# Fitting a minibinder to a barstar domain protein

The surface covered by this binder is rich in glutamate and aspartate, with leucine, isoleucine and tyrosine side chains lying among the charges. It spans a helix and nearby loops of a bacterial barstar (barnase inhibitor) domain-containing protein. An 89-residue minibinder lays its first helix across it.

Target sequence: MKDKPVKYWIRTEIEEIIKEKQVDRKLFYEYSKWEYQKVIHRFYYAFADYKKYPRVELSYCWLHFREELKEIGFASEDIGWECMLAELKEQLPYDWEKKVYLILSDGWVYEGYIDTIIDVLGEADGLLEDFYVVTPQFDKFAAYSDDGGCLVFYKK

Starting binder: GDRKATRRYMKLRAAVRRVYREEIGGFKTASPAMVDEVMDEVYGEYLALVSDDMSDDEKDAHVERAIVRGRRLQREAFERLAIKEALAA

Predicted complex (target, then binder):
């Protein structure tokens, strides 16, 4: 028998949800490994104080955000998981005819339309840790952590 | 995969991660690897205790016991780190 447990990947559960819901990949697609590293590095460079914290990771990245970021919104999962997710459209000013990035704490990146992202994440209650929804200009984003049970919205 | 099993894993991991978050501000050398080390031990022990024929209630009870132990192991890891940092000062 194997000596160690198989490592859990949040991506695995997201991919199963996508399959079950028959999500159109044109609306929500996964970046290649090379491409997602570029998005994650841009996220760190834009929003994390990586000079002070050079080993910043996606997990608990929110402890290491730049001091100058402005908090522009908040939504607790106490209002309901789906209701909290709906606040992504209400509290992040953006043109929702365009795609955004979804960054998962296990290092996977998707690009999709917000309604599709909300639909997929709606099935993922209890399966997520930290995740980030980032506008492609890297000027504003939303951060979720299961530690706090909330979305917090930021801009540069 | 088995979403109930994943939700149990994530519940245990969230409890251990919360101790990490509560403690990290007092340390210079803490890293997220400390969470993974505790999880390898406590989730491995959990998997050795549960079987597919157990009820959801029995599995949930094992998760709650694993949470208590996992939180304690994480605090003990920070106690050892405190000694290590004090000796390095």
């Amino acid at each position: 028998m194997k000596d160690k447990p198989v490592k859990y990947w949040i991506r695995t559960e997201i991919e199963e949800i996508i399959k079950e819901k028959q999500v159109d990949r044109k609306l929500f697609y996964e970046y290649s490994k090379w491409e997602y590293q570029k998005v994650i590095h841009r996220f760190y460079y834009a929003f994390a104080d990586y000079k002070k914290y050079p080993r910043v990771e996606l997990s608990y990245c929110w402890l290491h955000f730049r001091e100058e970021l402005k908090e522009i919104g908040f939504a607790s999962e106490d209002i309901g998981w789906e209701c909290m997710l709906a606040e992504l459209k209400e509290q992040l000013p953006y043109d929702w005819e365009k795609k955004v990035y979804l960054i998962l704490s296990d290092g996977w990146v998707y690009e999709g339309y917000i309604d599709t992202i909300i639909d997929v994440l709606g099935e993922a209650d209890g399966l997520l840790e930290d995740f980030y929804v980032v506008t492609p200009q890297f000027d504003k984003f939303a951060a979720y952590s299961d530690d706090g049970g909330c979305l917090v919205f930021y801009k540069k | 995969g088995d979403r109930k099993a994943t939700r149990r894993y994530m519940k245990l991991r969230a409890a251990v991660r919360r101790v990490y978050r509560e403690e990290i501000g007092g340390f210079k050398t803490a890293s997220p690897a400390m969470v993974d080390e505790v999880m390898d031990e406590v989730y491995g022990e959990y998997l050795a205790l549960v079987s597919d024929d157990m009820s959801d209630d029995e599995k949930d009870a094992h998760v709650e016991r694993a949470i208590v132990r996992g939180r304690r192991l994480q605090r003990e890891a920070f106690e050892r780190l405190a000694i290590k940092e004090a000796l390095a000062a």

Every structure here is predicted, and every outcome is computed from those models rather than measured. Each round changes the template, meaning the best design so far, and substitutions carry forward only when the variant improves on it.

## Along the binder's first helix

The first round combines Arg7Gln and Tyr20His. Binder Arg7 hydrogen-bonds to the backbone of target Asp125 and rests against Gly126 and Leu127, while binder Tyr20 leans on target Tyr60. Would this pair mature affinity?

No, predicted affinity erodes sharply. Gln7 keeps the arginine's contacts, but His20 only grazes Tyr60, the binder shifts, and its Arg18 loses a salt bridge to target Asp147. The lost positive charge, the smaller ring or both could be responsible.

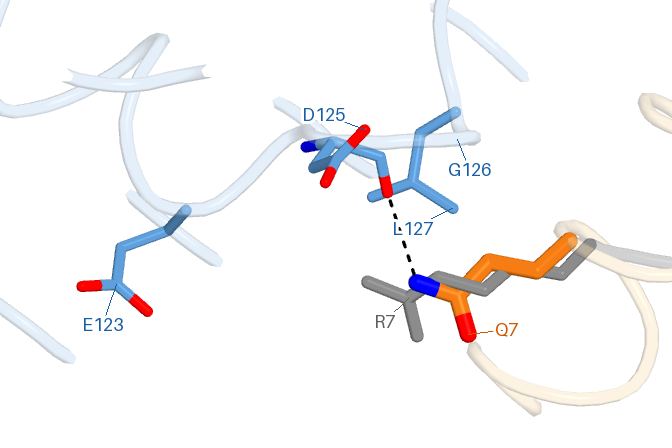
Arg7Gln is shown with the old side chain in gray, the new one in orange, and target Glu123, Asp125, Gly126 and Leu127 in blue. These views use one predicted model apiece and draw its polar contacts as dashes; some don't hold up in repeat predictions, and the text doesn't count them.

Next come Met10Phe and Leu47Met. Binder Met10 lies against target Leu127, Leu128 and Glu129, whereas Leu47, on the second helix, has no steady partner. Does this variant gain or lose affinity?

Neither: predicted affinity is about the same, so the template stays. Phe10 trades target Leu128 for Ile10, and Met47 brushes target Lys2. Contacts elsewhere are both made and broken, and may roughly cancel.

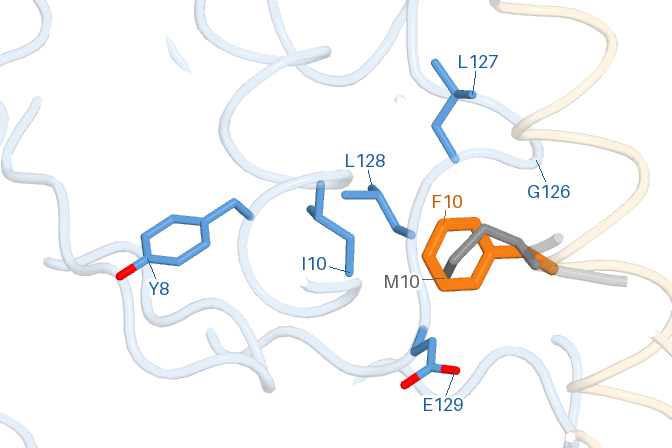
Met10Phe is shown among target Tyr8, Ile10, Leu127, Leu128 and Glu129.

Arg18Asn arrives with Pro32Arg. Binder Arg18 forms a salt bridge with target Asp147, and Pro32, on the second helix, just reaches target Glu57. Is there any binding penalty?

Yes, the model predicts a penalty. The binder shifts, leaving Asn18 in only faint contact with target Tyr60 and Asp147. Arg32 forms a salt bridge with target Glu129, but this apparently fails to offset the other changes.

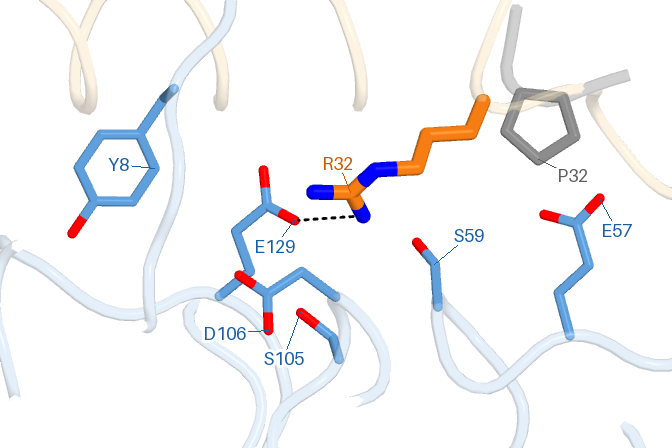
Pro32Arg is shown near target Glu57, Ser59 and Glu129, with the old binder overlaid on the new pose.

## Facing the target's acidic side chains

This round pairs Arg3Gln with Pro32Ala. Binder Arg3 forms salt bridges with Glu13 and Glu20 on a target helix and lies against Ile17 between them, while binder Pro32 skims target Glu57. Should you prioritize this variant for making?

No, predicted binding falls steeply, and the model cannot place the binder with confidence. Neutral glutamine cannot form Arg3's salt bridges, a plausible cause, although the alanine may contribute.

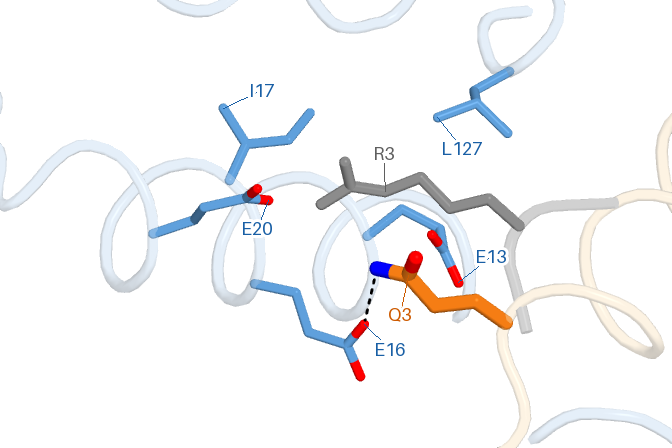
Arg3Gln is shown beside target Glu13, Glu16, Ile17 and Glu20.

Now consider Met10Asn with Arg17Trp. Binder Met10 covers the target loop around Leu127. Binder Arg17 forms salt bridges with target Asp130 and Asp146, touches Glu129, and makes a backbone hydrogen bond to Tyr60. What is the effect on binding?

Negative, and strongly so in the prediction, with no reliable arrangement of the complex. Asparagine puts a short polar group on a partly greasy patch, and tryptophan puts uncharged bulk among acids. Either could explain the loss.

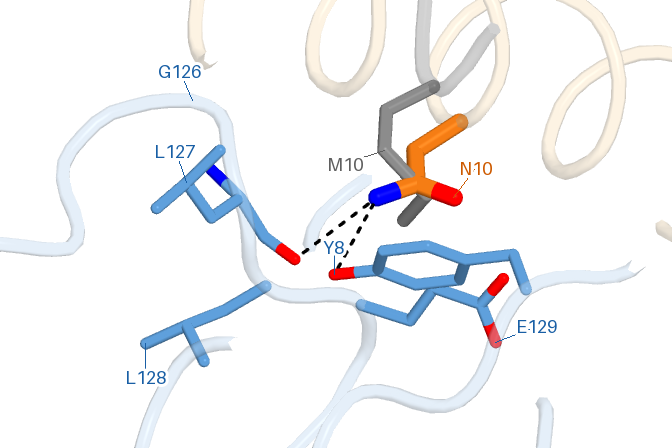
Met10Asn is shown with target Tyr8 and the loop from Gly126 to Glu129.

Arg18Gly replaces the binder's partner for target Asp147, and Phe27Tyr alters a binder loop residue with no lasting target contact. Do these count as affinity-maturing substitutions?

No, modelled affinity erodes. Gly18 hardly reaches the target and Tyr27 finds no steady partner, although binder Arg17 gains a hydrogen bond to target Tyr60. The missing salt bridge is a likely cost, and glycine may also loosen the helix.

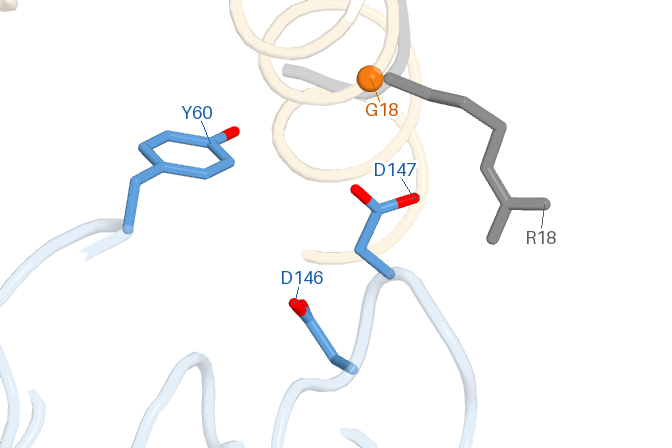
Arg18Gly is shown near target Tyr60, Asp146 and Asp147.

Another round combines Tyr9Phe and Arg18Tyr. Binder Tyr9 has no consistent contact, while Arg18 both touches target Asp147 and pairs with its charge. Is affinity gained or lost?

The variant is predicted to lose affinity. Phe9 meets target Trp9, and Tyr18 still touches Asp147, but without a salt bridge. Asparagine, glycine and tyrosine at position 18 all accompany a decline, suggesting that the charge matters, though none is tested alone.

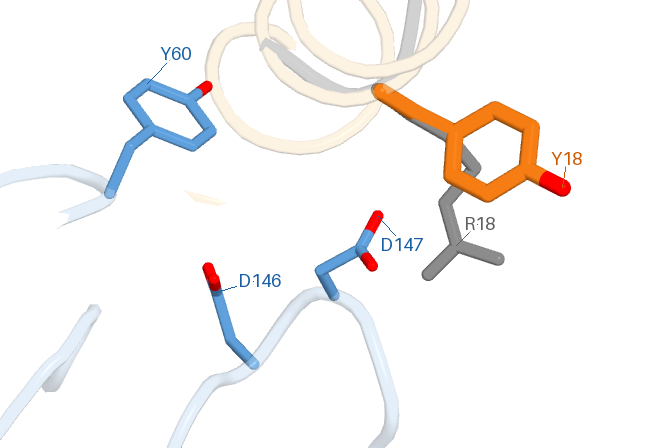
Arg18Tyr is shown near target Tyr60, Asp146 and Asp147.

Arg13Met comes by itself. Binder Arg13 lies along target Glu129 and forms a salt bridge with it. Does methionine bring a binding penalty?

Yes, a large predicted one, and the binder's placement becomes uncertain. Methionine keeps much of arginine's length and flexibility, so the charged tip is probably what this position needs.

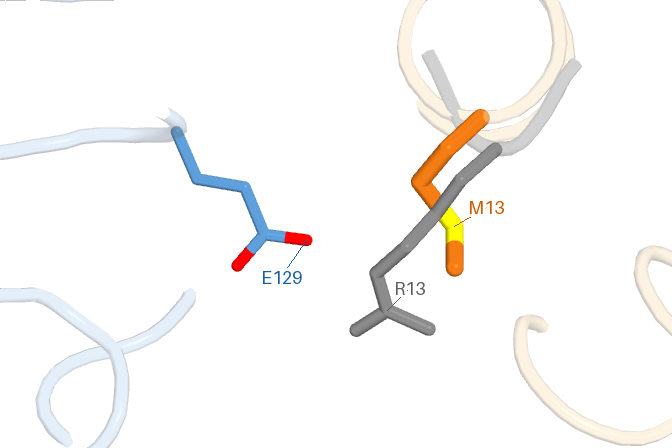
Arg13Met is shown next to target Glu129.

Arg3Lys exchanges one positive residue for another where the binder meets target Glu13, Ile17 and Glu20. Does this substitution deserve priority?

No, expected binding drops a long way. Lys3 loses the salt bridges and merely brushes target Glu123 and Leu127, while binder Met10 and Arg21 also lose some packing. Charge alone seems insufficient: arginine's longer reach and broad guanidinium group may be needed to span the glutamates.

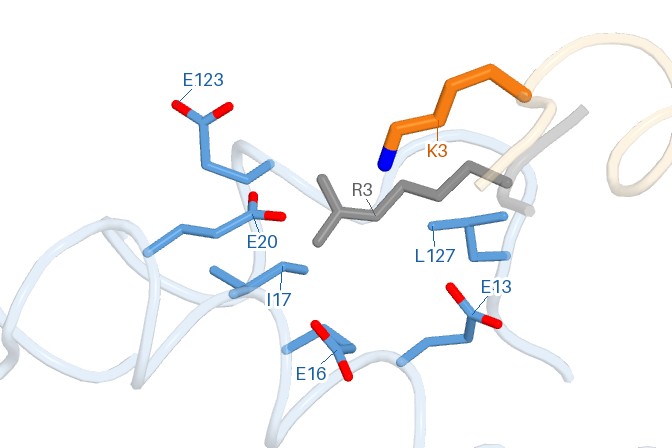
Arg3Lys is shown with target Glu13, Ile17, Glu20, Glu123 and Leu127.

Arg7Phe places a ring where the binder's arginine hydrogen-bonds to the backbone of target Asp125 and covers Gly126 and Leu127. What verdict describes the effect on binding?

Negative, by a wide computed margin. Phe7 keeps the local packing but loses the hydrogen bond, and binder Arg3, Met10 and Arg18 shed contacts. Since the Gln7 variant keeps that bond and also fares badly, positive charge may matter here, though Tyr20His clouds the comparison.

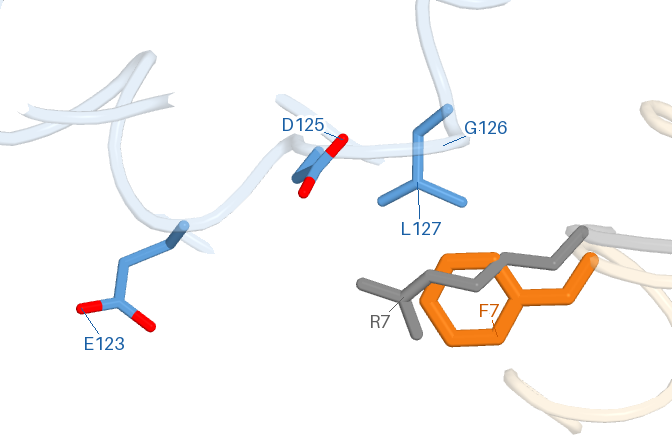
Arg7Phe is shown against target Glu123, Asp125, Gly126 and Leu127.

Arg3Ile and Arg17Asn come together. Binder Arg3 pairs with target Glu13 and Glu20, and Arg17 with target Asp130 and Asp146. Would you expect affinity to mature?

No, it erodes severely in the prediction. The binder adopts a different pose, with Ile3 against target Leu69 and Tyr154 and Asn17 hydrogen-bonded to target Asp147. This suggests that one or both arginines help determine where the helix sits.

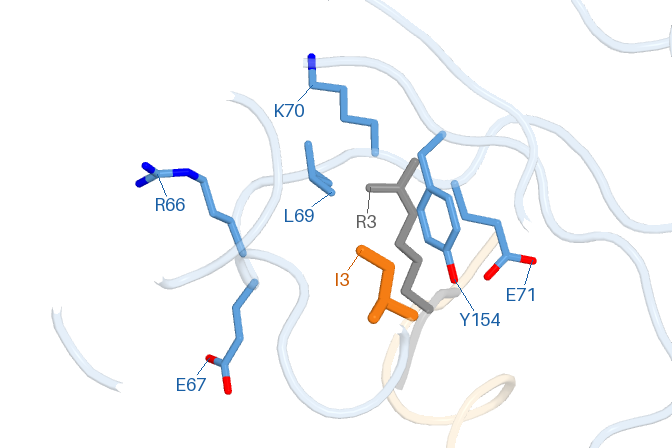
Arg3Ile is shown near target Leu69, Lys70 and Tyr154, with the old binder overlaid on the new pose.

## Around target Glu13 and Glu57

Thr6Met is paired with Gly25Leu, both on the first helix. Binder Thr6 hydrogen-bonds to target Glu13 and touches Leu127, while Gly25 has no regular target contact. Does the variant gain or lose affinity?

It gains predicted affinity and becomes the template, carrying both substitutions forward. Met6 gives up the hydrogen bond but reaches target Tyr8 and Ile10 while still touching Glu13 and Leu127. Elsewhere, binder Tyr9 meets target Lys7, and binder Arg17 hydrogen-bonds to target Ser59. Fuller hydrophobic packing is a plausible explanation. However, Leu25, though without a steady target contact, might stabilize the helix, so the credit cannot be assigned.

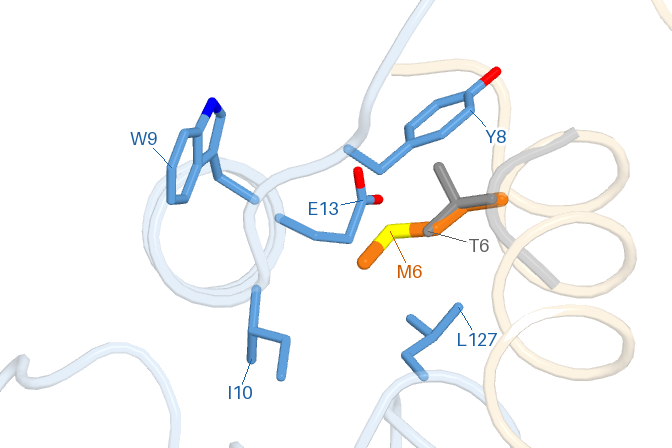
Thr6Met is shown among target Tyr8, Trp9, Ile10, Glu13 and Leu127.

In this template, binder Pro32 rests against target Glu57. Is there any binding penalty from Pro32Gly?

None; the model predicts a bonus, and Gly32 joins the template. Its backbone hydrogen-bonds to Glu57. Unlike proline, glycine has a backbone NH to offer a carboxylate, and its flexibility may ease the approach. Alanine and arginine also have that NH, but their rounds each remove an interface arginine as well, which could mask any benefit.

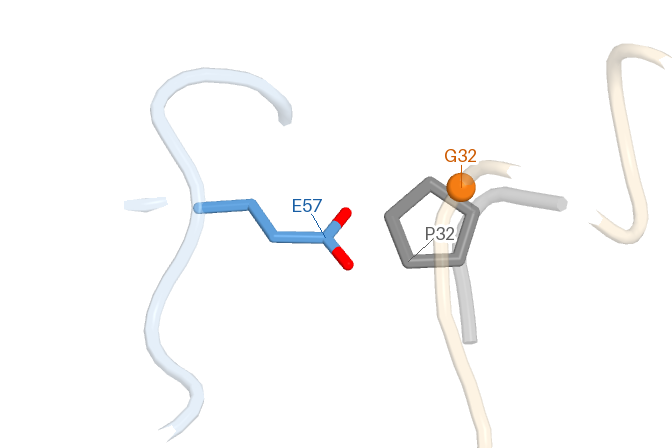
Pro32Gly is shown beside target Glu57.

## The patch around target Tyr60

Tyr20Ile and Arg21Leu change neighboring binder residues. Both originals lean on target Tyr60, and Arg21 also touches target Trp62 and forms a salt bridge with Asp147. Should this variant move up your list?

No, move it down, because predicted binding falls sharply. Leu21 still touches Tyr60, Trp62 and Asp147 but cannot form the salt bridge, and Ile20 scarcely meets Tyr60. Binder Ala30 and Val35 now contact that ring, apparently without making up for the lost charge or aromatic packing.

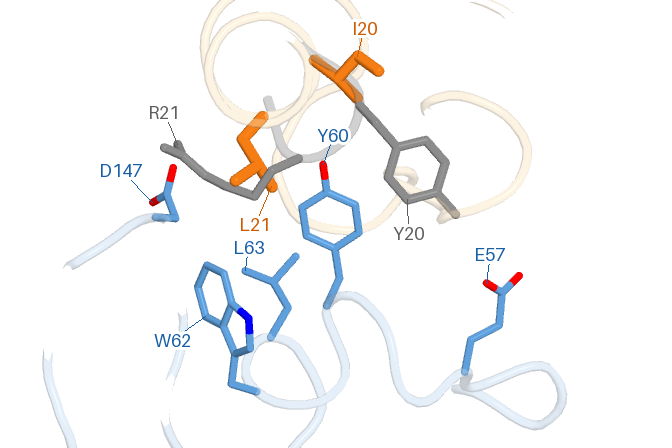
Arg21Leu and Tyr20Ile are shown with target Tyr60, Trp62, Leu63 and Asp147.

Arg21His changes only the binder arginine that contacts target Tyr60, Trp62 and Asp147. How is binding affected?

Negatively, and the predicted loss is large. His21 hydrogen-bonds to Asp147 but leaves the aromatic rings, and binder Arg3 and Met6 lose some packing despite new contacts elsewhere. Histidine is shorter and mostly neutral. Like leucine, it makes no salt bridge here, which points to a need for both reach and charge.

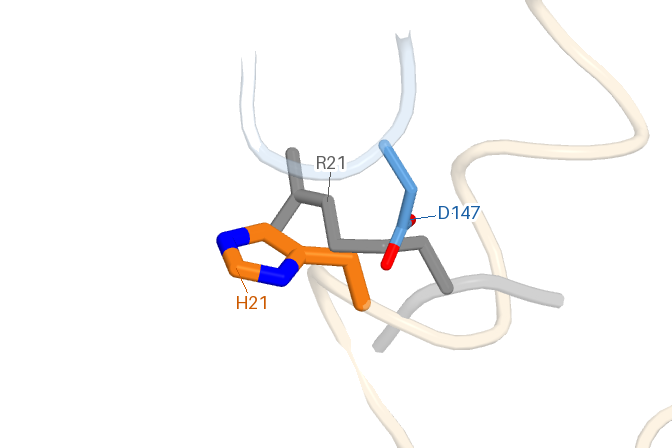
Arg21His is shown beside target Asp147, with the old binder overlaid on the new pose.

## The whole interface

The best design carries Thr6Met, Gly25Leu and Pro32Gly. Its predicted binding is far better than that of the starting binder, and its interface is modelled with confidence.

Final binder: GDRKAMRRYMKLRAAVRRVYREEILGFKTASGAMVDEVMDEVYGEYLALVSDDMSDDEKDAHVERAIVRGRRLQREAFERLAIKEALAA

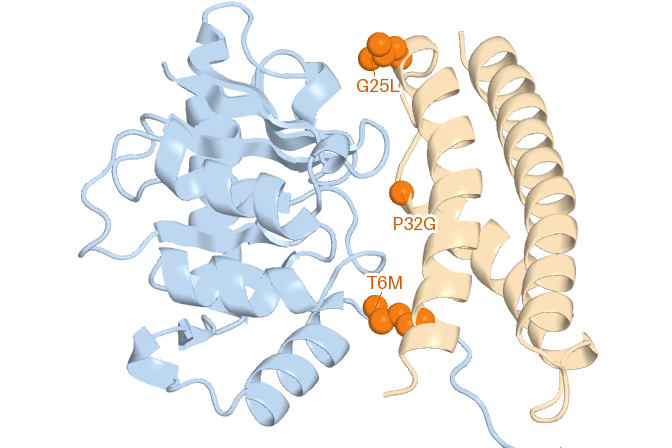
The final complex is shown with the target in pale blue, the binder in pale orange, and side chains that differ from the start as orange spheres.

The predictions favor a helix that presents a stripe of arginines. Binder Arg3 meets target Glu13 and Glu20, Arg7 the backbone of Asp125, Arg13 Glu129, Arg17 the cluster of Glu129, Asp130 and Asp146, and Arg18 and Arg21 Asp147. Single substitutions support arginine at positions 3, 7, 13 and 21, while the evidence at 17 and 18 comes from pairs.

Between the charges, the models favor hydrophobic side chains: methionine at 6 (tested only alongside Leu25), methionine or perhaps phenylalanine at 10, and probably tyrosine at 20. On the second helix they favor glycine at 32, with its backbone facing target Glu57. Binder Tyr43, Leu47 and Asp52 also contact the target's N-terminal loop, though their contribution is not isolated.

Above all, the predictions argue against trading an interface arginine for a neutral residue, even one that preserves the packing. At position 3, they disfavor even lysine.